Scientist: How does the starting antibody Fv sit on its target, the RapGH repressor from Eubacteriales?

Target: MDDATLAVVIGDNIRKYRERANLTQGQLAEQAGVGTAFISRVERGEKMMKLKTLYAIADALQVGFDALVYQEHHNVSSQNIIKMLSNKSPEFISGVEQLVRVCIDQFDKEDL

Starting design: VH: EVQLVESGGGLIQPGGSLRLSCAASGLDFRYSQFSWVRQAPGKGLEWVSVIWHNGNINYADSVKGRFTISRDNSKNTLYLQMNSLRAEDTAVYYCARRLYGDFSWGQGTLVTVSS VL: DIQMTQSPSSLSASVGDRVTITCQASQDIDDSVNWYQQKPGKAPKLLIYDASKLQTGVPSRFSGSGSGTDFTFTISSLQPEDIATYYCQQIGDERWTFGQGTRLEIK

Structure prediction before any mutation:
């Protein structure tokens, strides 16, 4: 993925989660310790940011890096699985991981 | 190489309509931002309109309601539909493209609105 | 809209002079300023983007500085081919504006 495509994907995701959180660009900028124009430019895909700034934005939006750096439709089935696991205990998730390993062994025979 | 070529300019009477085109080549059209910027004879640059990759659009107040920007990603072409033209719309119209750190301008097309 | 106040509107300088042009934004736009050169009959050419970044292929005598509301464009040693009109542009929001321009002439 080249820099231009990545900047557009990250910017679109930041705008999406900011709007879902009912934050203005100025409010997000304040929480992330950056200028309002910087947030506007990032959302338009015009700027890339350092990892520290992305962390501050992700923290302000209360989302993980994967929510900001992947395209929304990258893998709909994987996103559905992640959603099904929300609010599950660590023990439940560990069990699901074991099931996934069994499925890899059954449906993907390539040696790891 | 990135190339932007404007066309559709000409002489038109007040109240008339024109459609400008900007044919783009050598670029990633899908993620590009496009804008129209105009320059009246002997005057400065004036931003007219912008369309982003996600379809968001904005207009300068002087043209809002009369001009419509659009893009056709399948033809790599940007459009400006200009209706209800006035003498003050006389200008060279440039298309401009931005994708991240890449900037390009066309050569311009002249629109003259005169009786 | 964010207004850009550019000064001076015109200036004359000698070859080799240091030339300075300023723009003031009506509100904080961080580093969201581009600087353009336009020669008669030609399309504008981007020289400086994001207040201080030199566009590829642009000579190093051109520079920009500033953040917030006050921005400066400088030619460190004026050359005969630098005769042009120069514009600042704000891109800090979704409704862009240009300064009025500065006509630069050689004495």

Colleague: The structures and binding changes are all computed, not measured. Numbering is sequential along each chain; antibody residues carry VH or VL, and the rest are the target's.

VH Y31, H53, L99 and Y100 cover the helix from D3 to D12, with VH Y100 also reaching the E46–M48 loop. VH Q33 and R98 engage E46, and VH W52 lies against R44. VL faces a basic patch: VL D31 and D50 form salt bridges with R41 and K47, VL S32 and I91 touch R41, and VL E94 pairs with R15.

Scientist: The first step combines VH Y31E and VL I91L. The tyrosine rests on T5 and V8, while the isoleucine packs against R41 and hydrogen-bonds to R44 through its backbone. What happens?

Colleague: Predicted binding is weaker, and no reliable pose emerges. A charge beside hydrophobic V8 may be unwelcome, but either substitution could be responsible.

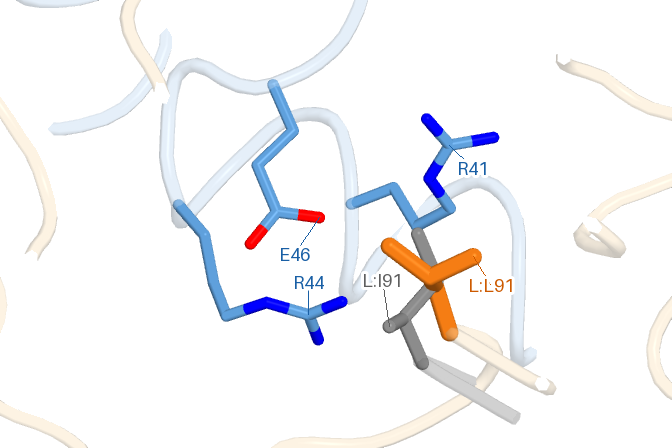
VL I91L near target R41, R44 and E46, with the old side chain gray, the new one orange and target residues blue. In every panel, a dashed line is a polar contact in that particular model; the text goes by what most predictions agree on, which may be fewer bonds.

Scientist: What about VL D50L? The aspartate pairs with R41 and K47.

Colleague: Predicted binding is far weaker, with no dependable placement of the antibody. Leucine presumably leaves those positive charges facing a hydrocarbon that cannot compensate them.

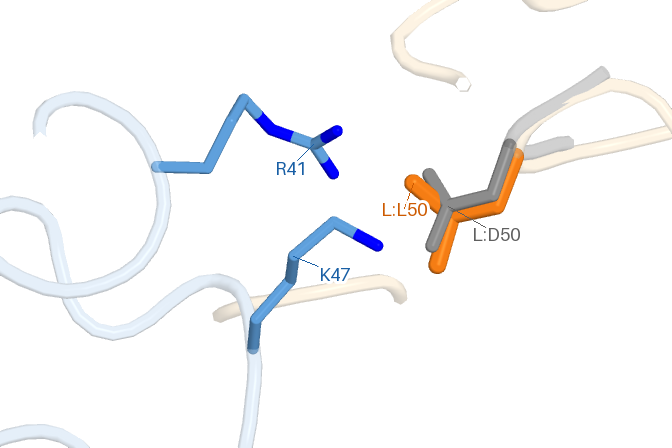
VL D50L laid onto the parent's pose, beside target R41 and K47.

Scientist: And VL I91F, where isoleucine contacts R41 and R44?

Colleague: Predicted binding is about the same. Phenylalanine keeps both contacts, though VH R98 loses its bond to the E46 backbone and VL D50 its bridge to K47. There seems to be room for a ring, but no gain from it, so the parent sequence stays.

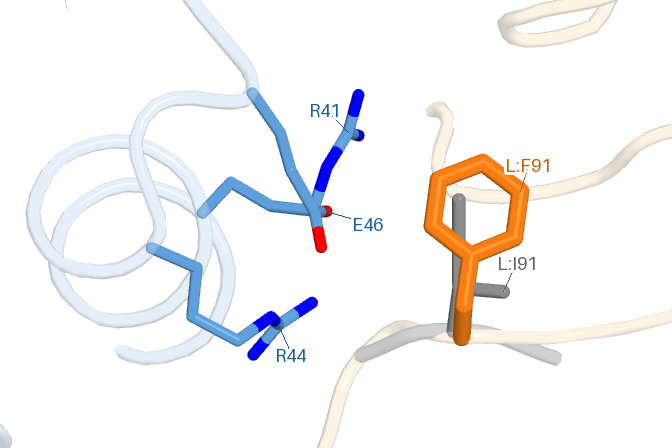
VL I91F with target R41, R44 and E46.

Scientist: VH W52 packs against R44. How does VH W52F fare?

Colleague: It gives stronger predicted binding and enters the parent sequence. Phenylalanine still lies against R44, and aromatic faces suit arginine's flat, charged end. The smaller ring may fit more easily, though the contacts don't establish why.

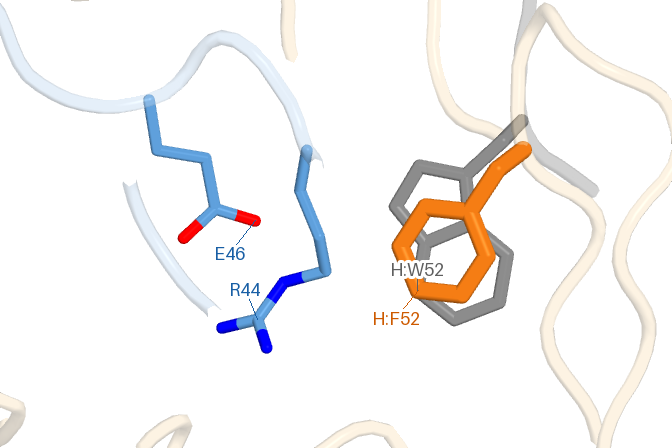
VH W52F with target R44 and E46.

Scientist: In this parent, VL D50 bridges to R41 alone. What does VL D50Q do?

Colleague: Predicted binding becomes much weaker, and the pose is uncertain. Glutamine can hydrogen-bond but is neutral and longer. Together with the leucine result, that suggests the position needs aspartate's charge, perhaps also its length.

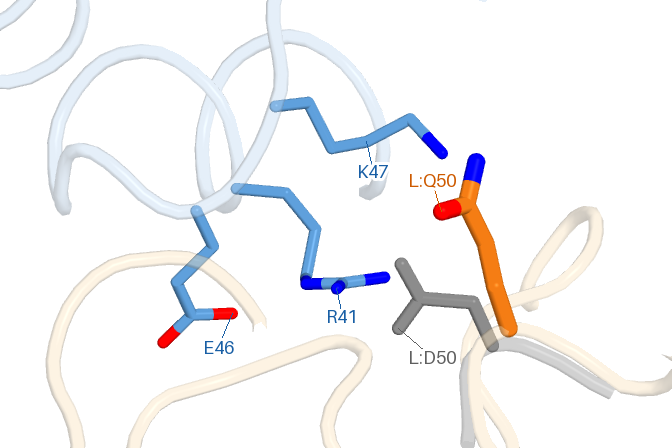
VL D50Q superimposed on the parent's pose, with target R41, E46 and K47.

Scientist: Next is VL E94D, shortening a glutamate that pairs with R15 and packs on R44.

Colleague: There is little change in predicted binding, so glutamate stays. Aspartate loses the R15 bridge and only grazes S40 and R44. That bridge apparently contributes little in this parent.

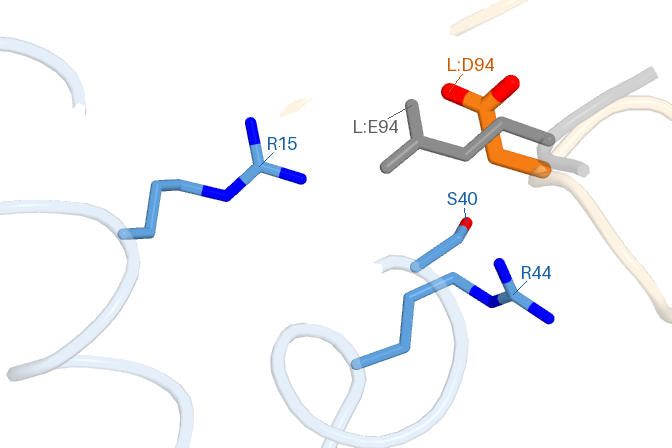
VL E94D among target R15, S40 and R44.

Scientist: What about VL S32G with VL D93E? The serine hydrogen-bonds to R41, and the aspartate's backbone to R44.

Colleague: The pair makes predicted binding weaker. Both bonds disappear, leaving glancing contacts. VH Q33 also lets go of E46, while VH Y100 gains a backbone bond to G45 and VH R98 shifts from near R41 to near R44. The lost hydrogen bonds may explain the cost, but the substitutions can't be separated.

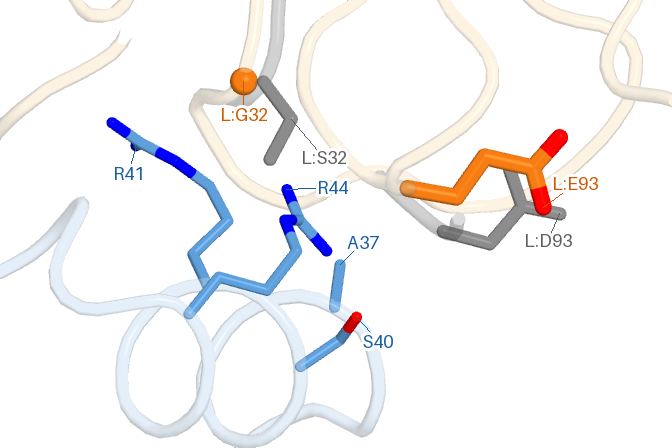
VL S32G and D93E with target A37, S40, R41 and R44.

Scientist: VH R98 packs on E46 and forms a salt bridge with it, but sits near the like charge of R41. What comes of VH R98Y?

Colleague: Predicted binding is essentially unchanged, and tyrosine isn't adopted. It packs on E46 and hydrogen-bonds to R41, while VH Q33 loses E46. Relief from repulsion and a new bond may offset the lost salt bridge.

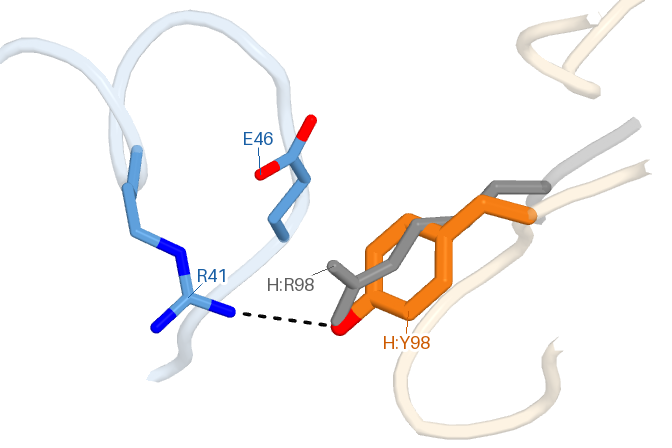
VH R98Y with target R41 and E46.

Scientist: And VH R98I, replacing that same arginine between E46 and R41?

Colleague: Here predicted binding is weaker. Isoleucine packs on E46 but offers no polar group, VH Q33 loses E46, and VL S32 loses its bond to R41. A purely hydrophobic side chain probably suits these charged surroundings poorly.

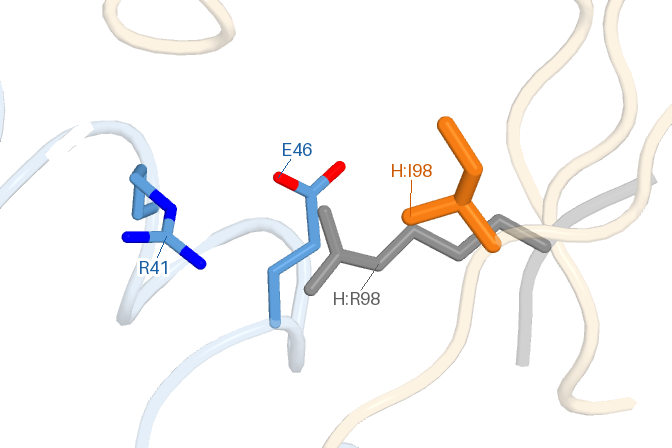
VH R98I beside target R41 and E46.

Scientist: Now VH Y100D with VL D50E. The tyrosine spans D3, A4, A7 and the E46–M48 loop, and the aspartate pairs with R41.

Colleague: Predicted binding is far weaker, with no trustworthy pose. Trading a broad ring for a small acid near D3 and E46 plausibly costs packing and adds repulsion. However, VL D50 is sensitive too, and glutamate's extra length could contribute.

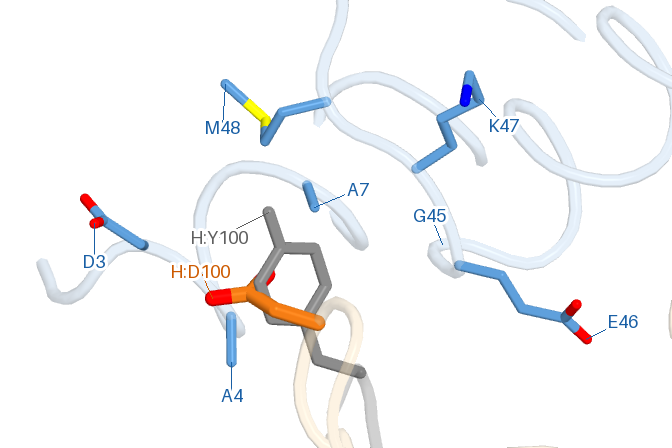
VH Y100D with target D3, A4, A7, G45, E46, K47 and M48.

Scientist: How about VH Y31I with VH N56R? The tyrosine covers T5 and V8 and now hydrogen-bonds to Q71, while the asparagine just brushes R15.

Colleague: Together they make predicted binding stronger, and both join the parent sequence. Isoleucine only skims T5 and V8, arginine packs against R15 despite their like charges, and VH Q33 stops packing on E46. Arginines can stack, which might help, but the contacts don't clearly explain the gain or assign it to either substitution.

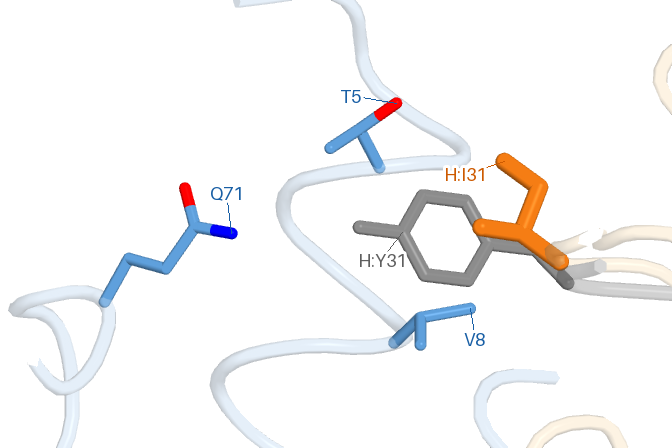
VH Y31I with target T5, V8 and Q71.

Scientist: VL E94 now makes only slight contact with S40 and R44. What does VL E94D do in this parent?

Colleague: This time predicted binding is much weaker. Aspartate grazes R44, VH Q33 loses its bond to E46, and VL D50 regains K47. Those shifts hardly account for so large a drop. Evidently a substitution tolerated in one parent can be costly in another.

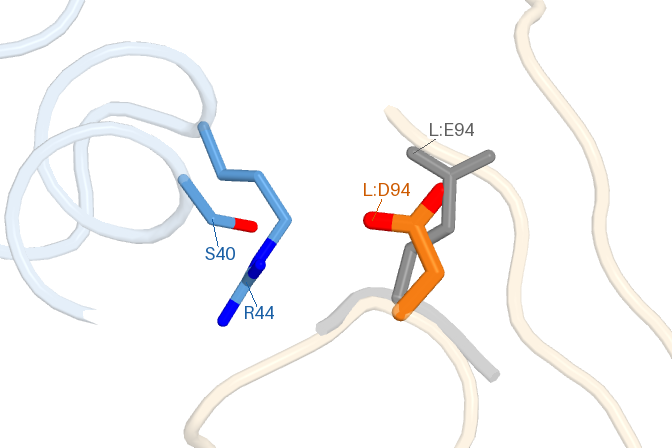
VL E94D near target S40 and R44.

Scientist: Then VH R56Q with VH R98K? The first arginine lies against R15, and the second bridges to E46, close to R41.

Colleague: Weaker predicted binding follows. Glutamine hydrogen-bonds to R15, while lysine packs on E46 without the salt bridge and remains near R41. Among other shifts, VL D30 loses its bond to the F38 backbone. Lysine may keep arginine's drawback without its benefit, though the loss of VH R56 could matter as well.

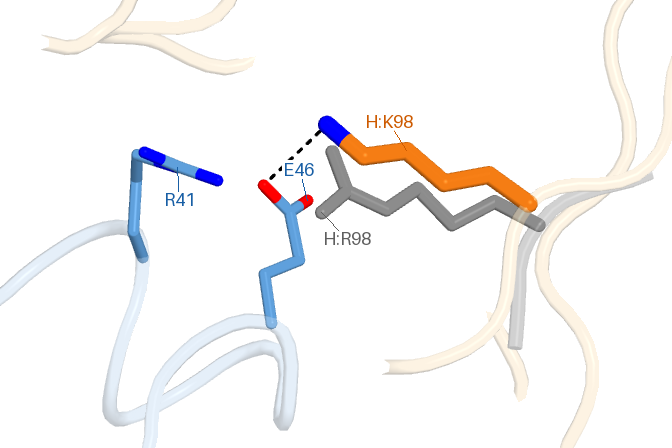
VH R98K with target R41 and E46.

Scientist: What of VL S32A with VL D93N? The serine bonds to R41, and the aspartate now only skirts S40 and R44.

Colleague: Predicted binding comes out weaker. Asparagine makes a backbone bond to R44 and VH I31 gains packing, but alanine cannot hydrogen-bond to R41, and VL D30 releases F38. The missing hydroxyl is one candidate cause; the missing negative charge near a basic patch is another.

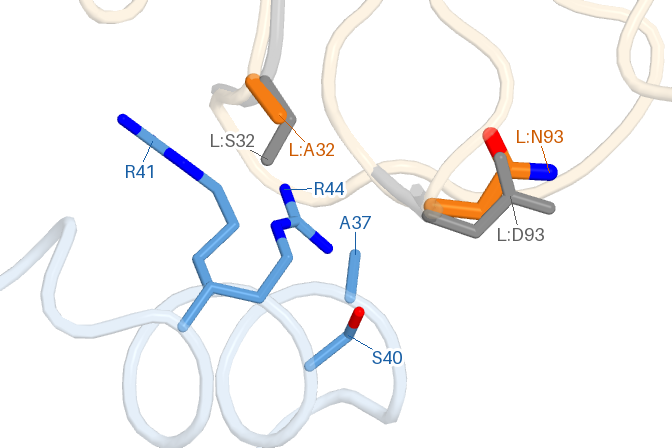
VL D93N and S32A with target A37, S40, R41 and R44.

Scientist: And VL S32Q alone, replacing that hydrogen-bond partner of R41?

Colleague: It leaves predicted binding far weaker. Glutamine still bonds to R41 and adds packing on it and A37. Yet VL D31 loses its R41 bridge, VL D30 loses F38, and VL K53 approaches the like-charged K47, although VL D50 regains that lysine. The longer side chain probably displaces its neighbours.

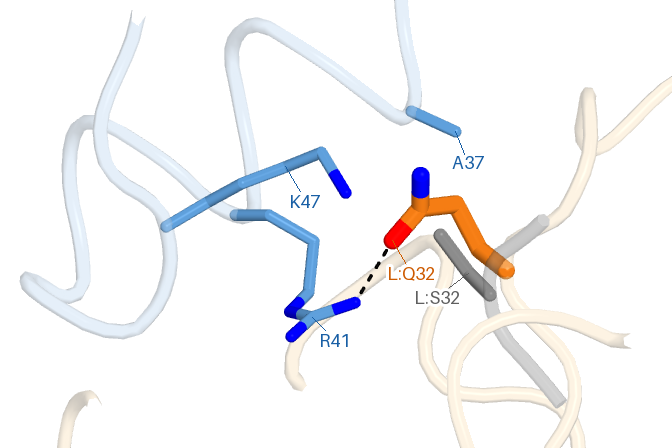
VL S32Q with target A37, R41 and K47.

Scientist: VL D30 hydrogen-bonds to the backbone of F38. What happens with VL D30P?

Colleague: Predicted binding is weaker. Proline merely brushes A37, and a regained bridge from VL D50 to K47 doesn't compensate. Proline cannot accept that hydrogen bond with its side chain, and it may also constrain the loop.

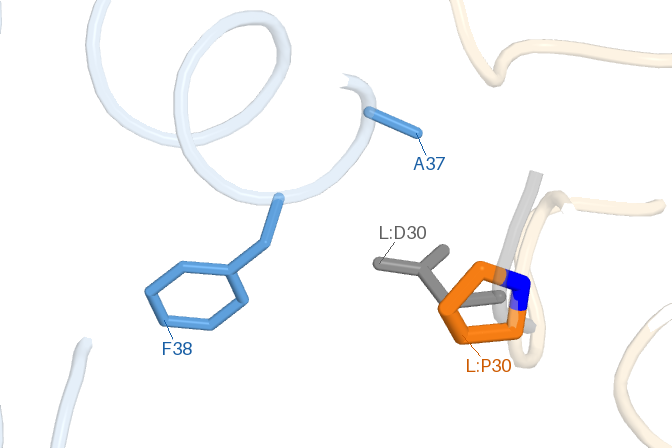
VL D30P beside target A37 and F38.

Scientist: What about VH R98T? The arginine still pairs with E46 and sits near R41.

Colleague: Predicted binding is stronger, so threonine goes into the parent sequence. It packs on E46, although the salt bridge, VH Q33's hydrogen bonds and VH Y100's packing on E46 all go. Removing the charge near R41 may help, but isoleucine does that too and fares worse in an earlier parent. Threonine's small size and polarity may make the difference.

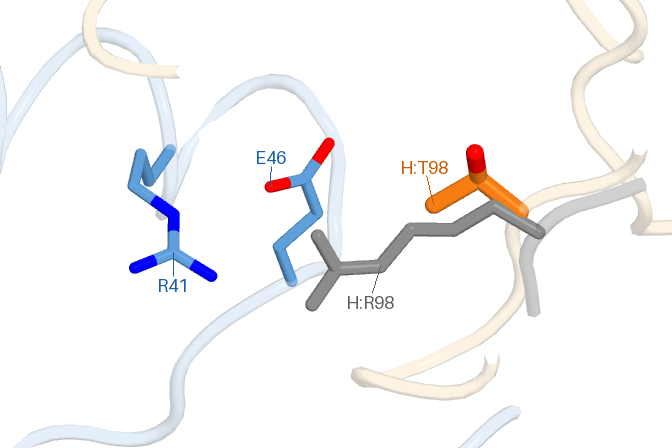
VH R98T with target R41 and E46.

Scientist: VL S32 now touches A37 and R41 only lightly. How does VL S32E fare?

Colleague: The result is weaker predicted binding. Glutamate packs on A37 and R41 and bridges to R41 and K47, while VH T98 and G101 gain hydrogen bonds to E46. But VL D31 loses its R41 bridge, as with glutamine. The longer residue seems to compete with a neighbour already doing that job.

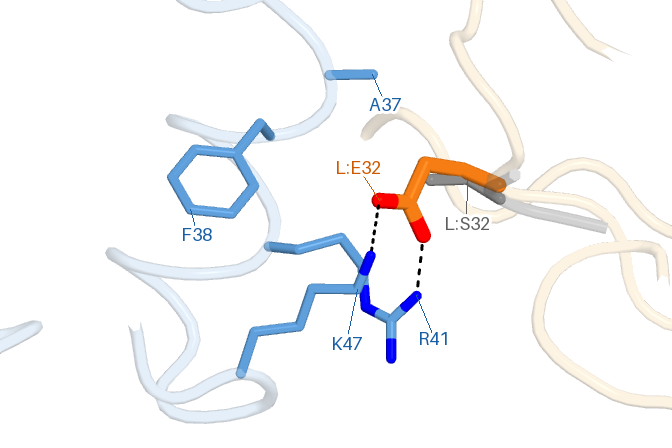
VL S32E with target A37, F38, R41 and K47.

Scientist: Which design comes out best overall?

Colleague: The one carrying VH Y31I, W52F, N56R and R98T, with VL unchanged. Its predicted binding is far stronger than the starting design's, and its interface is modelled with confidence.

Final design: VH: EVQLVESGGGLIQPGGSLRLSCAASGLDFRISQFSWVRQAPGKGLEWVSVIFHNGRINYADSVKGRFTISRDNSKNTLYLQMNSLRAEDTAVYYCARTLYGDFSWGQGTLVTVSS VL: DIQMTQSPSSLSASVGDRVTITCQASQDIDDSVNWYQQKPGKAPKLLIYDASKLQTGVPSRFSGSGSGTDFTFTISSLQPEDIATYYCQQIGDERWTFGQGTRLEIK

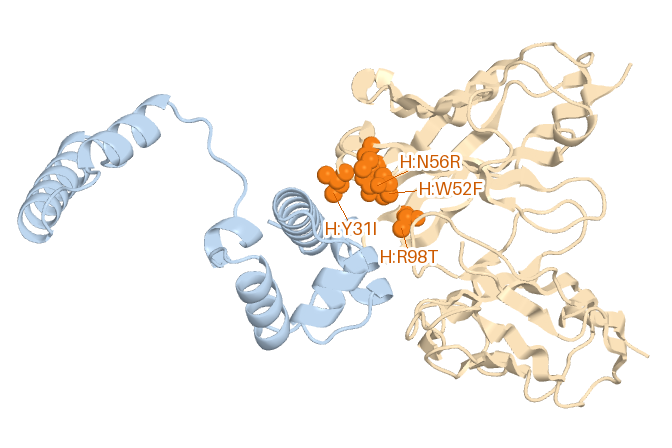
The final complex, with the target pale blue, the binder pale orange and side chains that differ from the start as orange spheres.

Scientist: So what does this target want from a binder?

Colleague: The predictions favor short acidic side chains on VL: D31 facing R41 and K47, D50 facing R41, and D30 at the F38 backbone. They prefer a small serine at VL 32 and glutamate at VL 94. VL 91 accepts isoleucine or phenylalanine against R41.

On VH, they favor phenylalanine at 52 against R44 and a small, polar, uncharged threonine at 98 beside E46. VH I31 and R56 are supported only as a pair. VH H53, L99 and Y100 cover the D3–D12 helix, although none is tested alone.

The changes to avoid are neutralizing VL D50, lengthening VL S32, putting proline at VL 30, shortening VL E94 and, probably, replacing VH Y100 with an acid. An added contact seems to be worth little when it displaces the acids already holding the basic patch.